Reading the interface of a minibinder against an alanyl-tRNA synthetase

A phenylalanine on a loop marks one edge of this site, beside a helical surface where small hydrophobic side chains mix with acidic ones. The target is a protein annotated as an alanyl-tRNA synthetase from unclassified Schitoviridae, possibly a single domain of it. Every structure and binding effect described here is a computed prediction, and none is an experimental finding.

Target sequence: MKRIGLVVGHSHKEQGAVNQTFGCTEYEWNSKLVPLVASALHALDMQPVIFYRDDLSTLPQEINDADVDLVLSFHCNAFNRIASGTEVLHFHKSKKGKKLAQLVQDALVDVLGLRDRGLVPVTGGDRGGYLLQRVAAPAILLETFFIDNDVDFTIADGEKEELAKHIALAVKDYFG

Starting binder sequence: SMLEEAYEELKEKVKDAPEEVQEKFRAYYESLRAFLRESGREGDEEWIRKFMRYMGRKARVLLK

The predicted pose of the binder on its target:
Amino acid sequence: MKRIGLVVGHSHKEQGAVNQTFGCTEYEWNSKLVPLVASALHALDMQPVIFYRDDLSTLPQEINDADVDLVLSFHCNAFNRIASGTEVLHFHKSKKGKKLAQLVQDALVDVLGLRDRGLVPVTGGDRGGYLLQRVAAPAILLETFFIDNDVDFTIADGEKEELAKHIALAVKDYFG
Amino acid sequence: SMLEEAYEELKEKVKDAPEEVQEKFRAYYESLRAFLRESGREGDEEWIRKFMRYMGRKARVLLK
Repeated sequence: MKRIGLVVGHSHKEQGAVNQTFGCTEYEWNSKLVPLVASALHALDMQPVIFYRDDLSTLPQEINDADVDLVLSFHCNAFNRIASGTEVLHFHKSKKGKKLAQLVQDALVDVLGLRDRGLVPVTGGDRGGYLLQRVAAPAILLETFFIDNDVDFTIADGEKEELAKHIALAVKDYFG
Repeated sequence: SMLEEAYEELKEKVKDAPEEVQEKFRAYYESLRAFLRESGREGDEEWIRKFMRYMGRKARVLLK
């Protein structure tokens, strides 16, 4: 049984980006999505392992100690309330991370129909790169949509259940 | 359609707002309508009601 690490980005104390129109934070939004992804993974005979960020500096070791087969970190993008679309980050040196990222990116674009911003290779010093550099298993970071863009938010919020199903299917496809 | 009727009602409420606000609301509506059309959901009542609710919330915020 494959063990799938699911990391909720940010925390209750530091909630990340926000949609001011609808009153929702990145942490709140992904806190609702991740349990749905976990249920969808379980339905496909995989074992979800959910991680909440207490301290970013210790999080990679906590994940590595759990001995998971791969890791998805869940975030939302934000910029100027106009930027739109979906991207997935992977560590620049990780061939397995890139493979996983492409499968998940394709699934996200298929469900949401938002702009395909493609894969973003990162170093440890780049935004989102700290965790991806230090996790031993293949790891990716989902920037599922721009939370500060009201159109992106409206579409993504309506698609949570389909997102969860398609993310889980992409993870299954990764293993063959 | 229910979505278009809801939009026209809300558009009337924002018609005295600055032109930039009116354009932002129209652009939002057009983007949602395009999504429903392109995804084959123009007749999906659950999606339409969700979008009507979000449109109403956005209109209220734009009027402040």

The 64-residue binder faces the target mainly with its second and third helices. Each variant is built from, and compared with, the best design so far, called the reference.

The binder's Val61, in helix 3, rests against Thr21 on a target loop. How does p.Val61Ala affect binding?

Result: Favourably. Predicted binding improves, and this variant becomes the reference. Ala61 still touches Thr21. Elsewhere, binder Lys50 replaces Arg41 as the salt-bridge partner of target Glu159, and binder Phe35 reaches target Gly113. The smaller side chain may let the helix settle more comfortably.

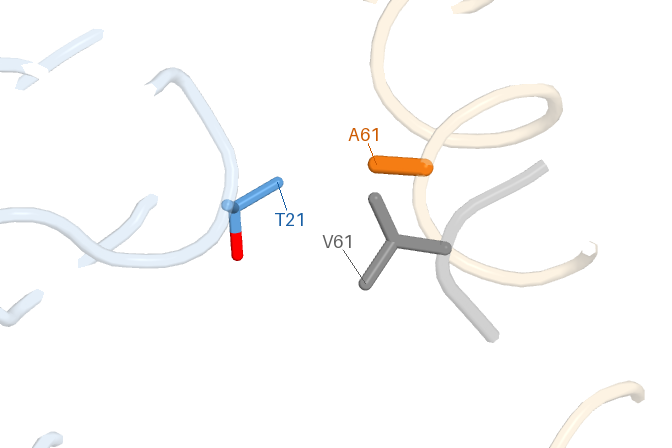
The site of p.Val61Ala beside target Thr21, with the old side chain gray, the new one orange and the target blue. Each close-up shows one of several predicted models, with close polar atoms joined by dashes; the description keeps to bonds found in a majority of the models.

Binder Glu46, in helix 3, has no steady contact with the target. Does p.Glu46Ala impair binding?

Result: Yes, predicted binding is impaired. Ala46 makes no steady contact either, yet the binder shifts, and its Tyr28 loses target Asp150, Val151 and the hydrogen bond to Thr154. The contacts at position 46 do not explain this.

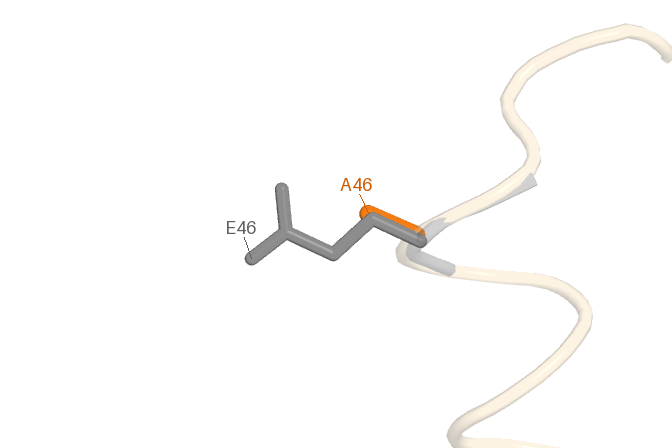
The site of p.Glu46Ala, with the old binder laid onto the new pose and no target residue near enough to draw.

Binder Ser31, in helix 2, lies against target Val151. Suppose you need a binder at least as good as the reference: does p.Ser31Tyr clear that bar?

Result: No, it is predicted to fall far short. No reliable binding arrangement emerges. A bulky ring probably cannot fit where serine sits so close to the target.

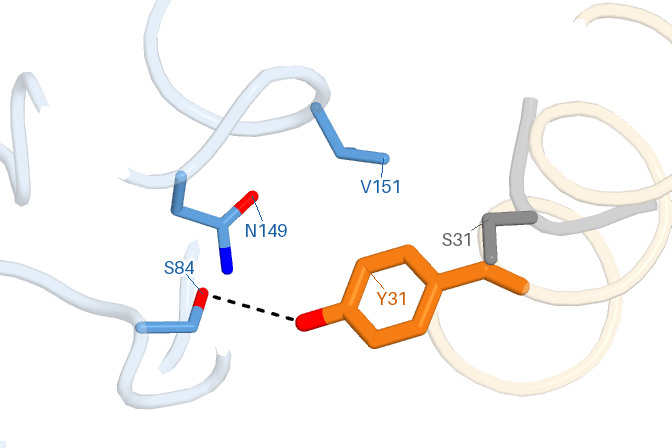
The site of p.Ser31Tyr with target Ser84, Asn149 and Val151.

Binder Leu32, also in helix 2, touches target Thr154. How would you characterise the effect of p.Leu32Ala?

Result: Strongly unfavourable in the model, which cannot place the binder with confidence. Alanine removes most of a hydrophobic side chain that may both cover the target helix and support the binder's own fold.

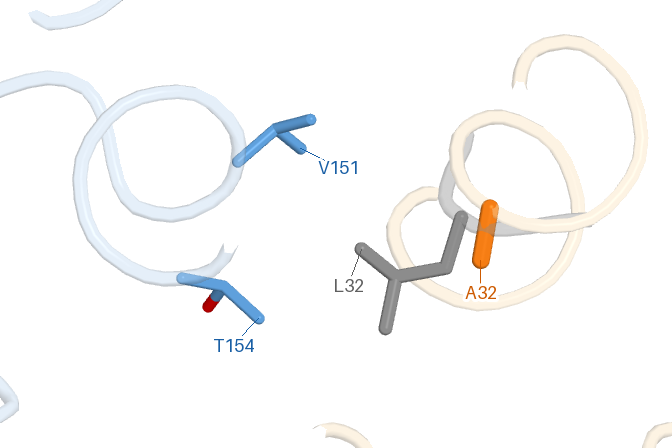
The p.Leu32Ala variant laid onto the earlier pose, with target Val151 and Thr154.

Binder Tyr28 lies against target Asp150 and Val151 and hydrogen-bonds to Thr154. Binder Phe35 touches target Gly113 and Ile155, and Arg57 touches target Phe22. Do p.Tyr28Met, p.Phe35Ile and p.Arg57Met together impair binding?

Result: Yes, predicted binding suffers badly, and the pose moves. Met28 keeps Asp150 and Val151 but has no hydroxyl for Thr154. Ile35 meets target Leu114 and Val151 instead of its former partners, and Met57 holds no steady contact. Losing the aromatic rings may matter, but the blame cannot be divided.

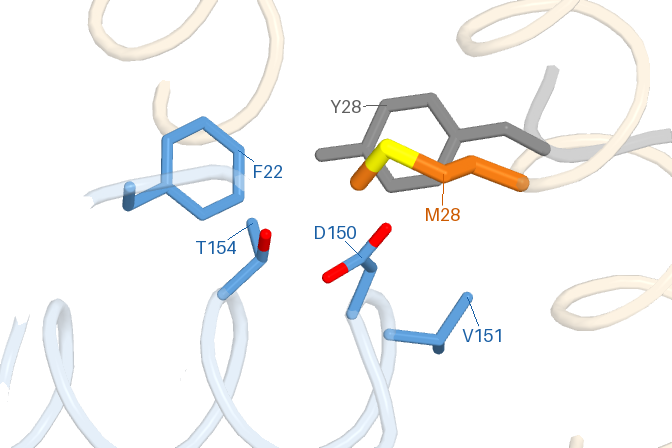
The site of p.Tyr28Met with target Phe22, Asp150, Val151 and Thr154.

Binder Lys50, in helix 3, forms a salt bridge with target Glu159 and a hydrogen bond to the backbone of Ile155. Does p.Lys50Gln at least match the reference?

Result: No, the prediction is far poorer and offers no trustworthy pose. Glutamine can donate hydrogen bonds but is shorter and uncharged, which suggests that polarity alone cannot replace lysine here.

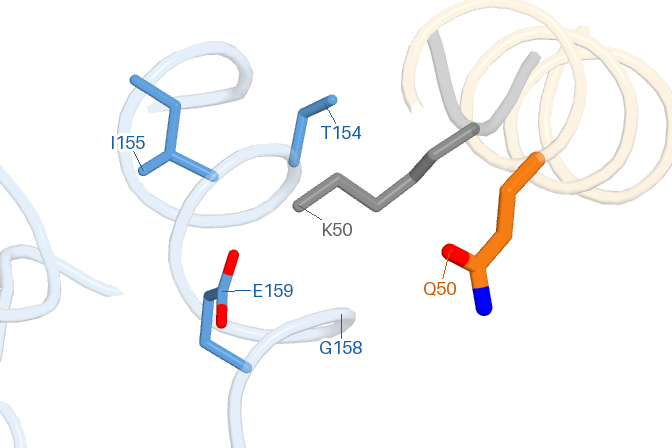
The p.Lys50Gln variant laid onto the earlier pose, with target Thr154, Ile155, Gly158 and Glu159.

Binder Tyr54, in helix 3, touches target Phe22, Phe153, Thr154 and Asp157, and hydrogen-bonds to Asp157. With Leu32 on Thr154 and Lys50 paired to Glu159, what is the combined effect of p.Leu32Ile, p.Lys50Ile and p.Tyr54Phe?

Result: Predicted binding is much worse, with no dependable placement. The variant loses a charge and a hydroxyl and gains beta-branched side chains, which suit helices less well. Losing Lys50 could be enough, so this says little about phenylalanine at 54.

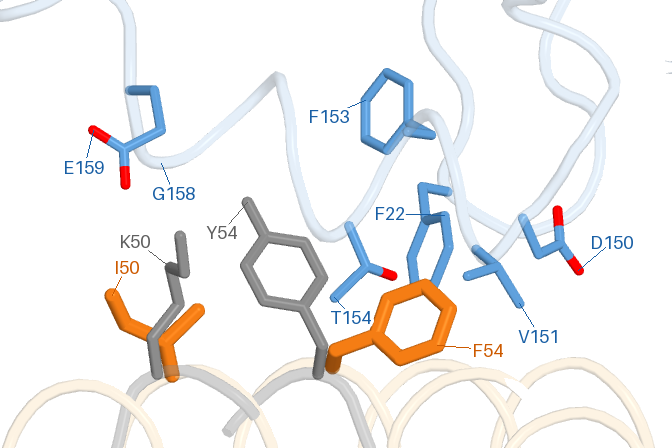
The sites of p.Tyr54Phe and p.Lys50Ile laid onto the earlier pose, with target residues including Phe22, Phe153, Thr154 and Glu159.

Return to binder Ser31, against target Val151. Does p.Ser31Gln impair binding?

Result: Yes, severely, according to the prediction. Gln31 keeps Val151 and adds a hydrogen bond to the backbone of target Arg81, but the binder shifts and its Leu32 leaves Thr154. Together with the tyrosine variant, this suggests that the position has little spare room.

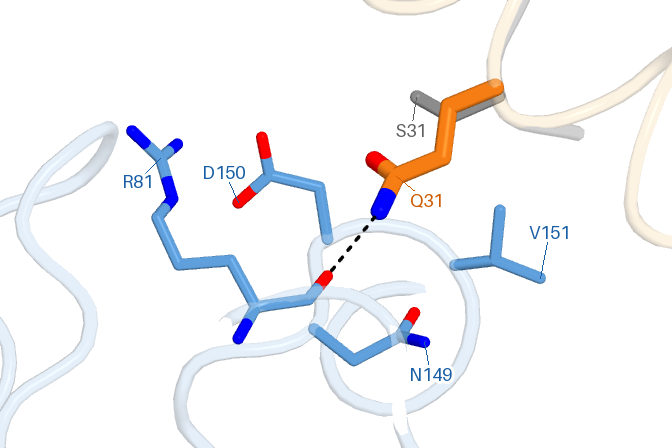
The site of p.Ser31Gln, with the old binder laid onto the new pose, near target Arg81, Asn149, Asp150 and Val151.

Binder Tyr54 spans the target's Phe22 loop and the helix bearing Thr154 and Asp157. Is p.Tyr54Lys at least as good as the reference?

Result: No, it is predicted to be far weaker. In a shifted pose, Lys54 forms a salt bridge with target Glu159, while binder Arg57 loses Phe22. An ion pair apparently cannot make up for the ring's broad packing.

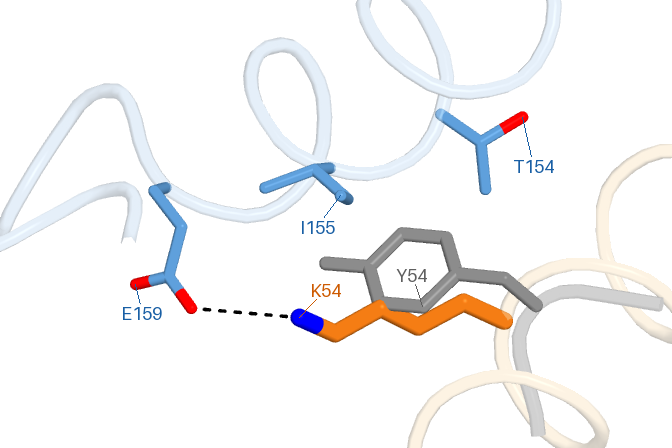
The site of p.Tyr54Lys, with the old binder laid onto the new pose, near target Thr154, Ile155 and Glu159.

The same tyrosine lays its ring against target Phe22 and Phe153. How does p.Tyr54Leu affect binding?

Result: Modelled binding drops sharply. Leu54 touches only target Gly158, the binder moves, and its Tyr28 loses the hydrogen bond to Thr154. Hydrophobicity alone seems insufficient without tyrosine's reach, flat shape or hydroxyl.

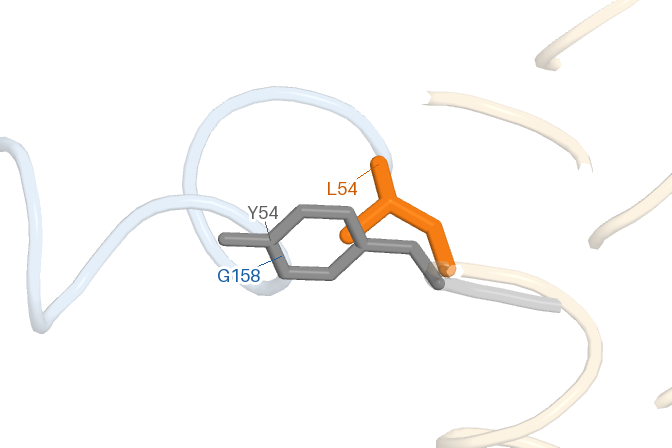
The site of p.Tyr54Leu, with the old binder laid onto the new pose, near target Gly158.

Tyr54 also hydrogen-bonds to target Asp157. Does p.Tyr54Asn impair binding?

Result: Yes, the predicted loss is large. Asn54 touches target Gly158 and hydrogen-bonds to Glu159, but the pose slips and binder Tyr28 again loses Asp150 and Val151. Charged, aliphatic and small polar replacements all fare badly, pointing to a need for the aromatic side chain.

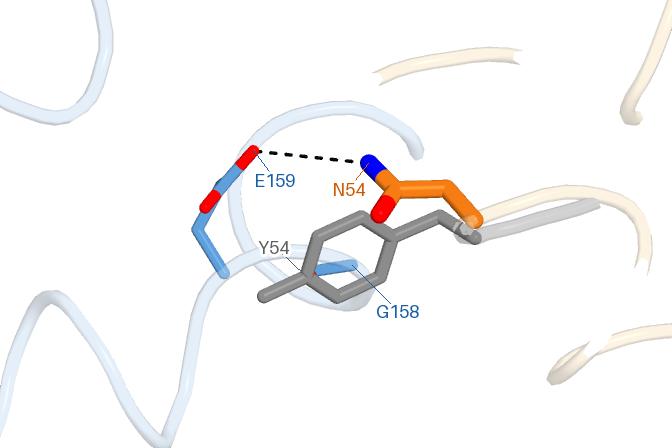
The site of p.Tyr54Asn, with the old binder laid onto the new pose, near target Gly158 and Glu159.

Binder Lys50 reaches target Glu159 and the Ile155 backbone. Does p.Lys50Trp meet the standard of the reference?

Result: No, it falls far below in the prediction, and its position on the target is uncertain. Tryptophan offers a large surface, but presumably cannot stand in for a flexible chain with a charged tip.

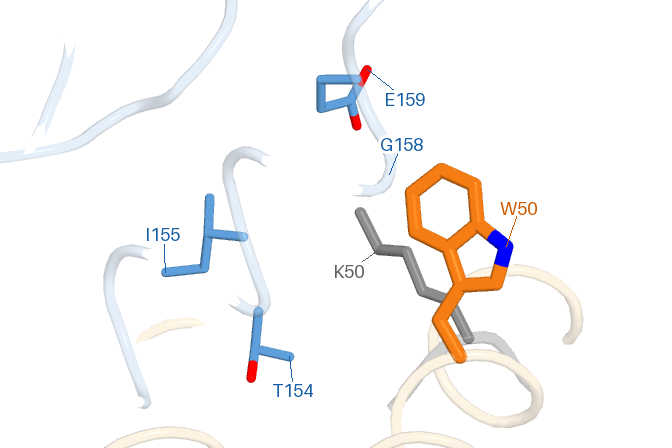
The p.Lys50Trp variant laid onto the earlier pose, with target Thr154, Ile155, Gly158 and Glu159.

Consider the same lysine and its salt bridge to target Glu159. What is the effect of p.Lys50His?

Result: It is strongly unfavourable in the model, again without a credible pose. Histidine is shorter and mostly uncharged at neutral pH. Like glutamine and tryptophan, it probably fails to supply the positive charge that suits Glu159.

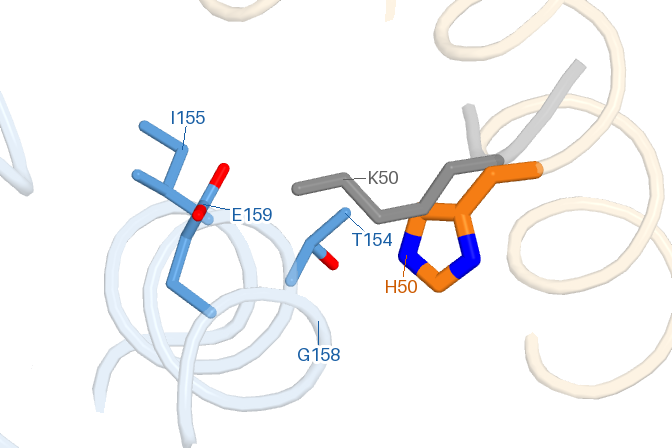
The p.Lys50His variant laid onto the earlier pose, with target Thr154, Ile155, Gly158 and Glu159.

Binder Arg41, in a loop, only grazes target Val111. Lys50 pairs with Glu159, and binder Phe51 rests on target Thr154 and Ile155. Do p.Arg41Glu, p.Lys50Val and p.Phe51His together impair binding?

Result: Yes, heavily in the prediction, which settles on no convincing complex. The variant removes positive charge near an acidic surface and makes a hydrophobic contact more polar. Since losing Lys50 is damaging by itself, the other substitutions cannot be judged.

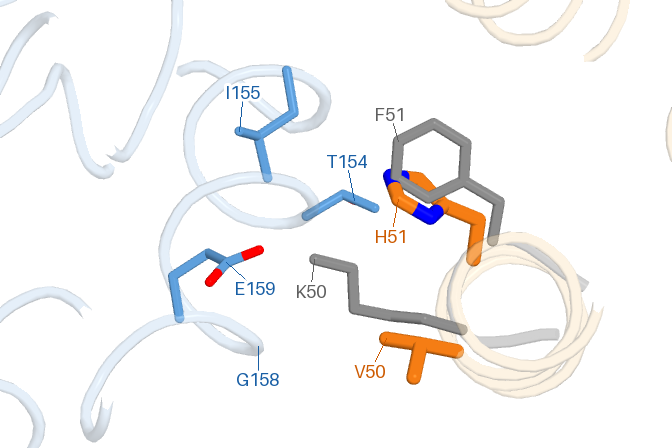
The sites of p.Lys50Val and p.Phe51His laid onto the earlier pose, with target Thr154, Ile155, Gly158 and Glu159.

Binder Phe35 touches target Gly113 and Ile155, Ile48 has no steady target contact, and Lys58 forms a salt bridge with target Asp150. Does a variant with p.Phe35Tyr, p.Ile48Val and p.Lys58Tyr do at least as well as the reference?

Result: Yes, it is predicted to surpass it, and all three substitutions enter the reference. Tyr35 keeps the old contacts, adds target Leu114 and hydrogen-bonds to the Leu112 backbone. Tyr58 lies against target Thr21, Phe22 and Asp150, with a hydrogen bond to Asp150, while Val48 remains out of steady contact.

Binder Arg41 also gains hydrogen bonds to the target backbone at Asp110 and Leu112, although Ser31 and Leu32 lose their earlier partners. Each tyrosine combines packing with a polar bond, a plausible source of the gain, but no substitution is tested alone.

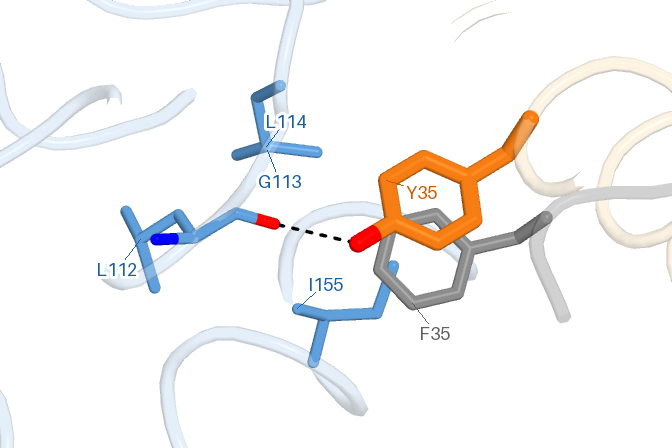
The site of p.Phe35Tyr with target Leu112, Gly113, Leu114 and Ile155.

Binder Leu32 now just brushes target Val151, Tyr35 engages Leu112 through Leu114 as well as Ile155, and Lys50 still pairs with Glu159. How do p.Leu32Gln, p.Tyr35Leu and p.Lys50Asn together affect binding?

Result: Predicted binding suffers greatly. The binder adopts a different pose, in which none of the new residues makes a steady target contact. Losing the tyrosine's backbone bond and the lysine's charge together is a likely cause, though their shares are unknown.

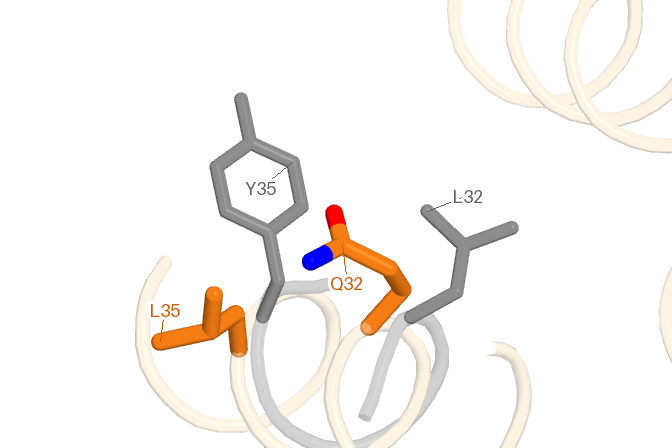
The sites of p.Tyr35Leu and p.Leu32Gln, with the old binder laid onto the new pose and no target residue near enough to draw.

Binder Phe51, in helix 3, rests on target Ile155. Does p.Phe51Leu impair binding?

Result: No, it greatly improves predicted binding, and this variant becomes the reference. Leu51 keeps Ile155. Binder Leu32 and Tyr35 now pack against target Val151, and binder Glu38 forms a salt bridge with target Arg115, although Arg41 loses its bond to Leu112. A smaller side chain that is still hydrophobic may allow helix 2 to seat more closely.

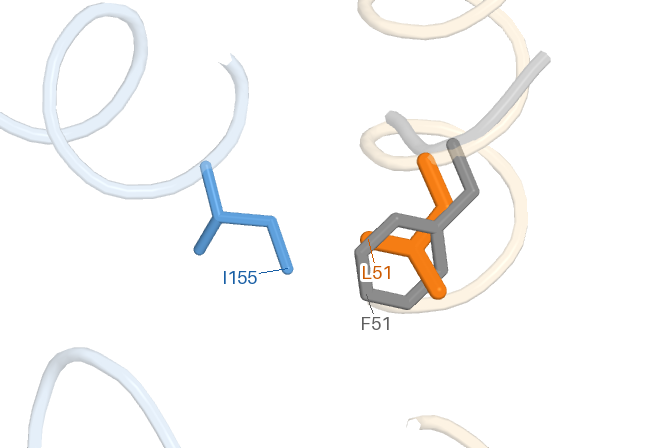
The site of p.Phe51Leu with target Ile155.

Binder Glu38, in helix 2, holds that salt bridge with target Arg115. Does p.Glu38Val keep up with the reference?

Result: Yes, it roughly matches it in the prediction, and the reference stays unchanged. Val38 has no steady target contact, and binder Tyr35 loses Val151. The salt bridge seems to contribute little, perhaps because water competes for it.

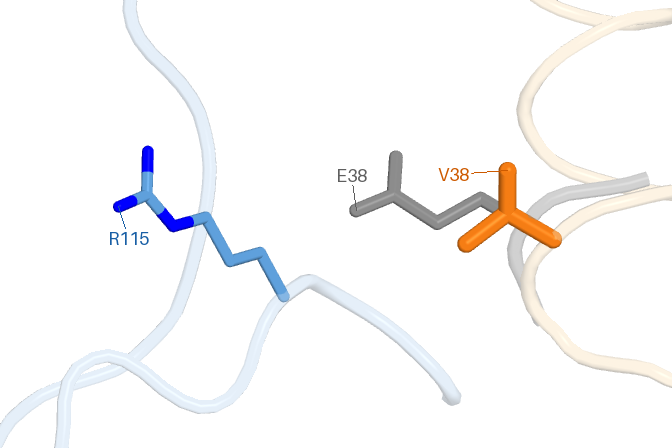
The site of p.Glu38Val with target Arg115.

Binder Arg57, in helix 3, lies against target Phe22 and forms a salt bridge with Asp157. How would you characterise the effect of p.Arg57Gln?

Result: Neutral. Predicted binding is essentially unaltered, and the reference keeps arginine. Gln57 has no salt bridge and only skims Phe22. The neighbouring Tyr58 may cover that ring well enough.

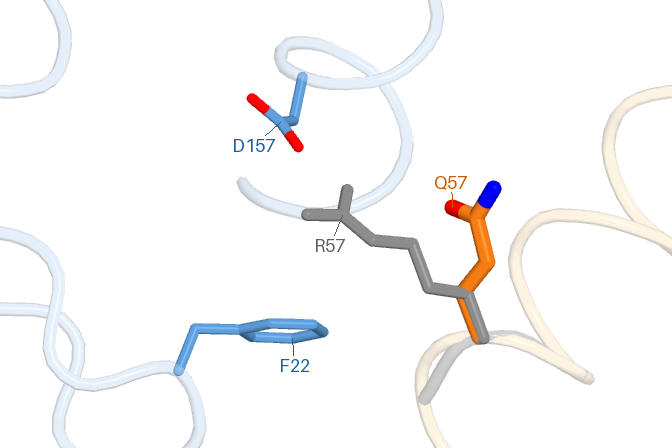
The site of p.Arg57Gln with target Phe22 and Asp157.

The best design overall carries p.Phe35Tyr, p.Ile48Val, p.Phe51Leu, p.Lys58Tyr and p.Val61Ala. It is predicted to bind far better than the starting design, and its interface is modelled with confidence.

Final binder sequence: SMLEEAYEELKEKVKDAPEEVQEKFRAYYESLRAYLRESGREGDEEWVRKLMRYMGRYARALLK

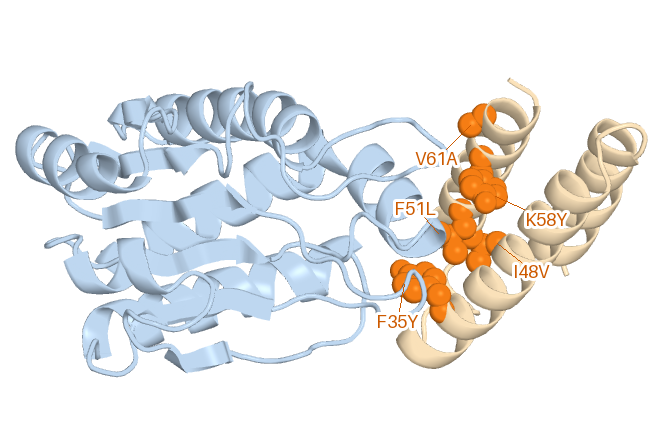
The whole final complex, with the target pale blue, the binder pale orange and the side chains that differ from the start shown as orange spheres.

The predictions favour a binder that covers the target from Asp150 to Glu159 and reaches the loops on either side. The clearest requirements are lysine at binder position 50, paired with Glu159, and tyrosine at 54. In the final model that tyrosine lies along target Thr154, Ile155, Gly158 and Glu159, hydrogen-bonding to the Gly158 backbone and to Glu159. Leucines suit position 32, against Val151, and position 51, against Ile155, where binder Trp47 also packs.

Tyrosines at 28, 35 and 58 combine packing with hydrogen bonds to target Thr154, the Leu112 backbone and Asp150 respectively, although their support comes only from combined substitutions. Small residues are favoured at 31 and at 61, beside the Phe22 loop, whereas the salt bridges from 38 and 57 each appear dispensable. The predictions argue against enlarging Ser31, trimming Leu32 to alanine, removing the charge at 50 or the ring at 54, and assuming that a residue away from the target, such as Glu46, is free to change.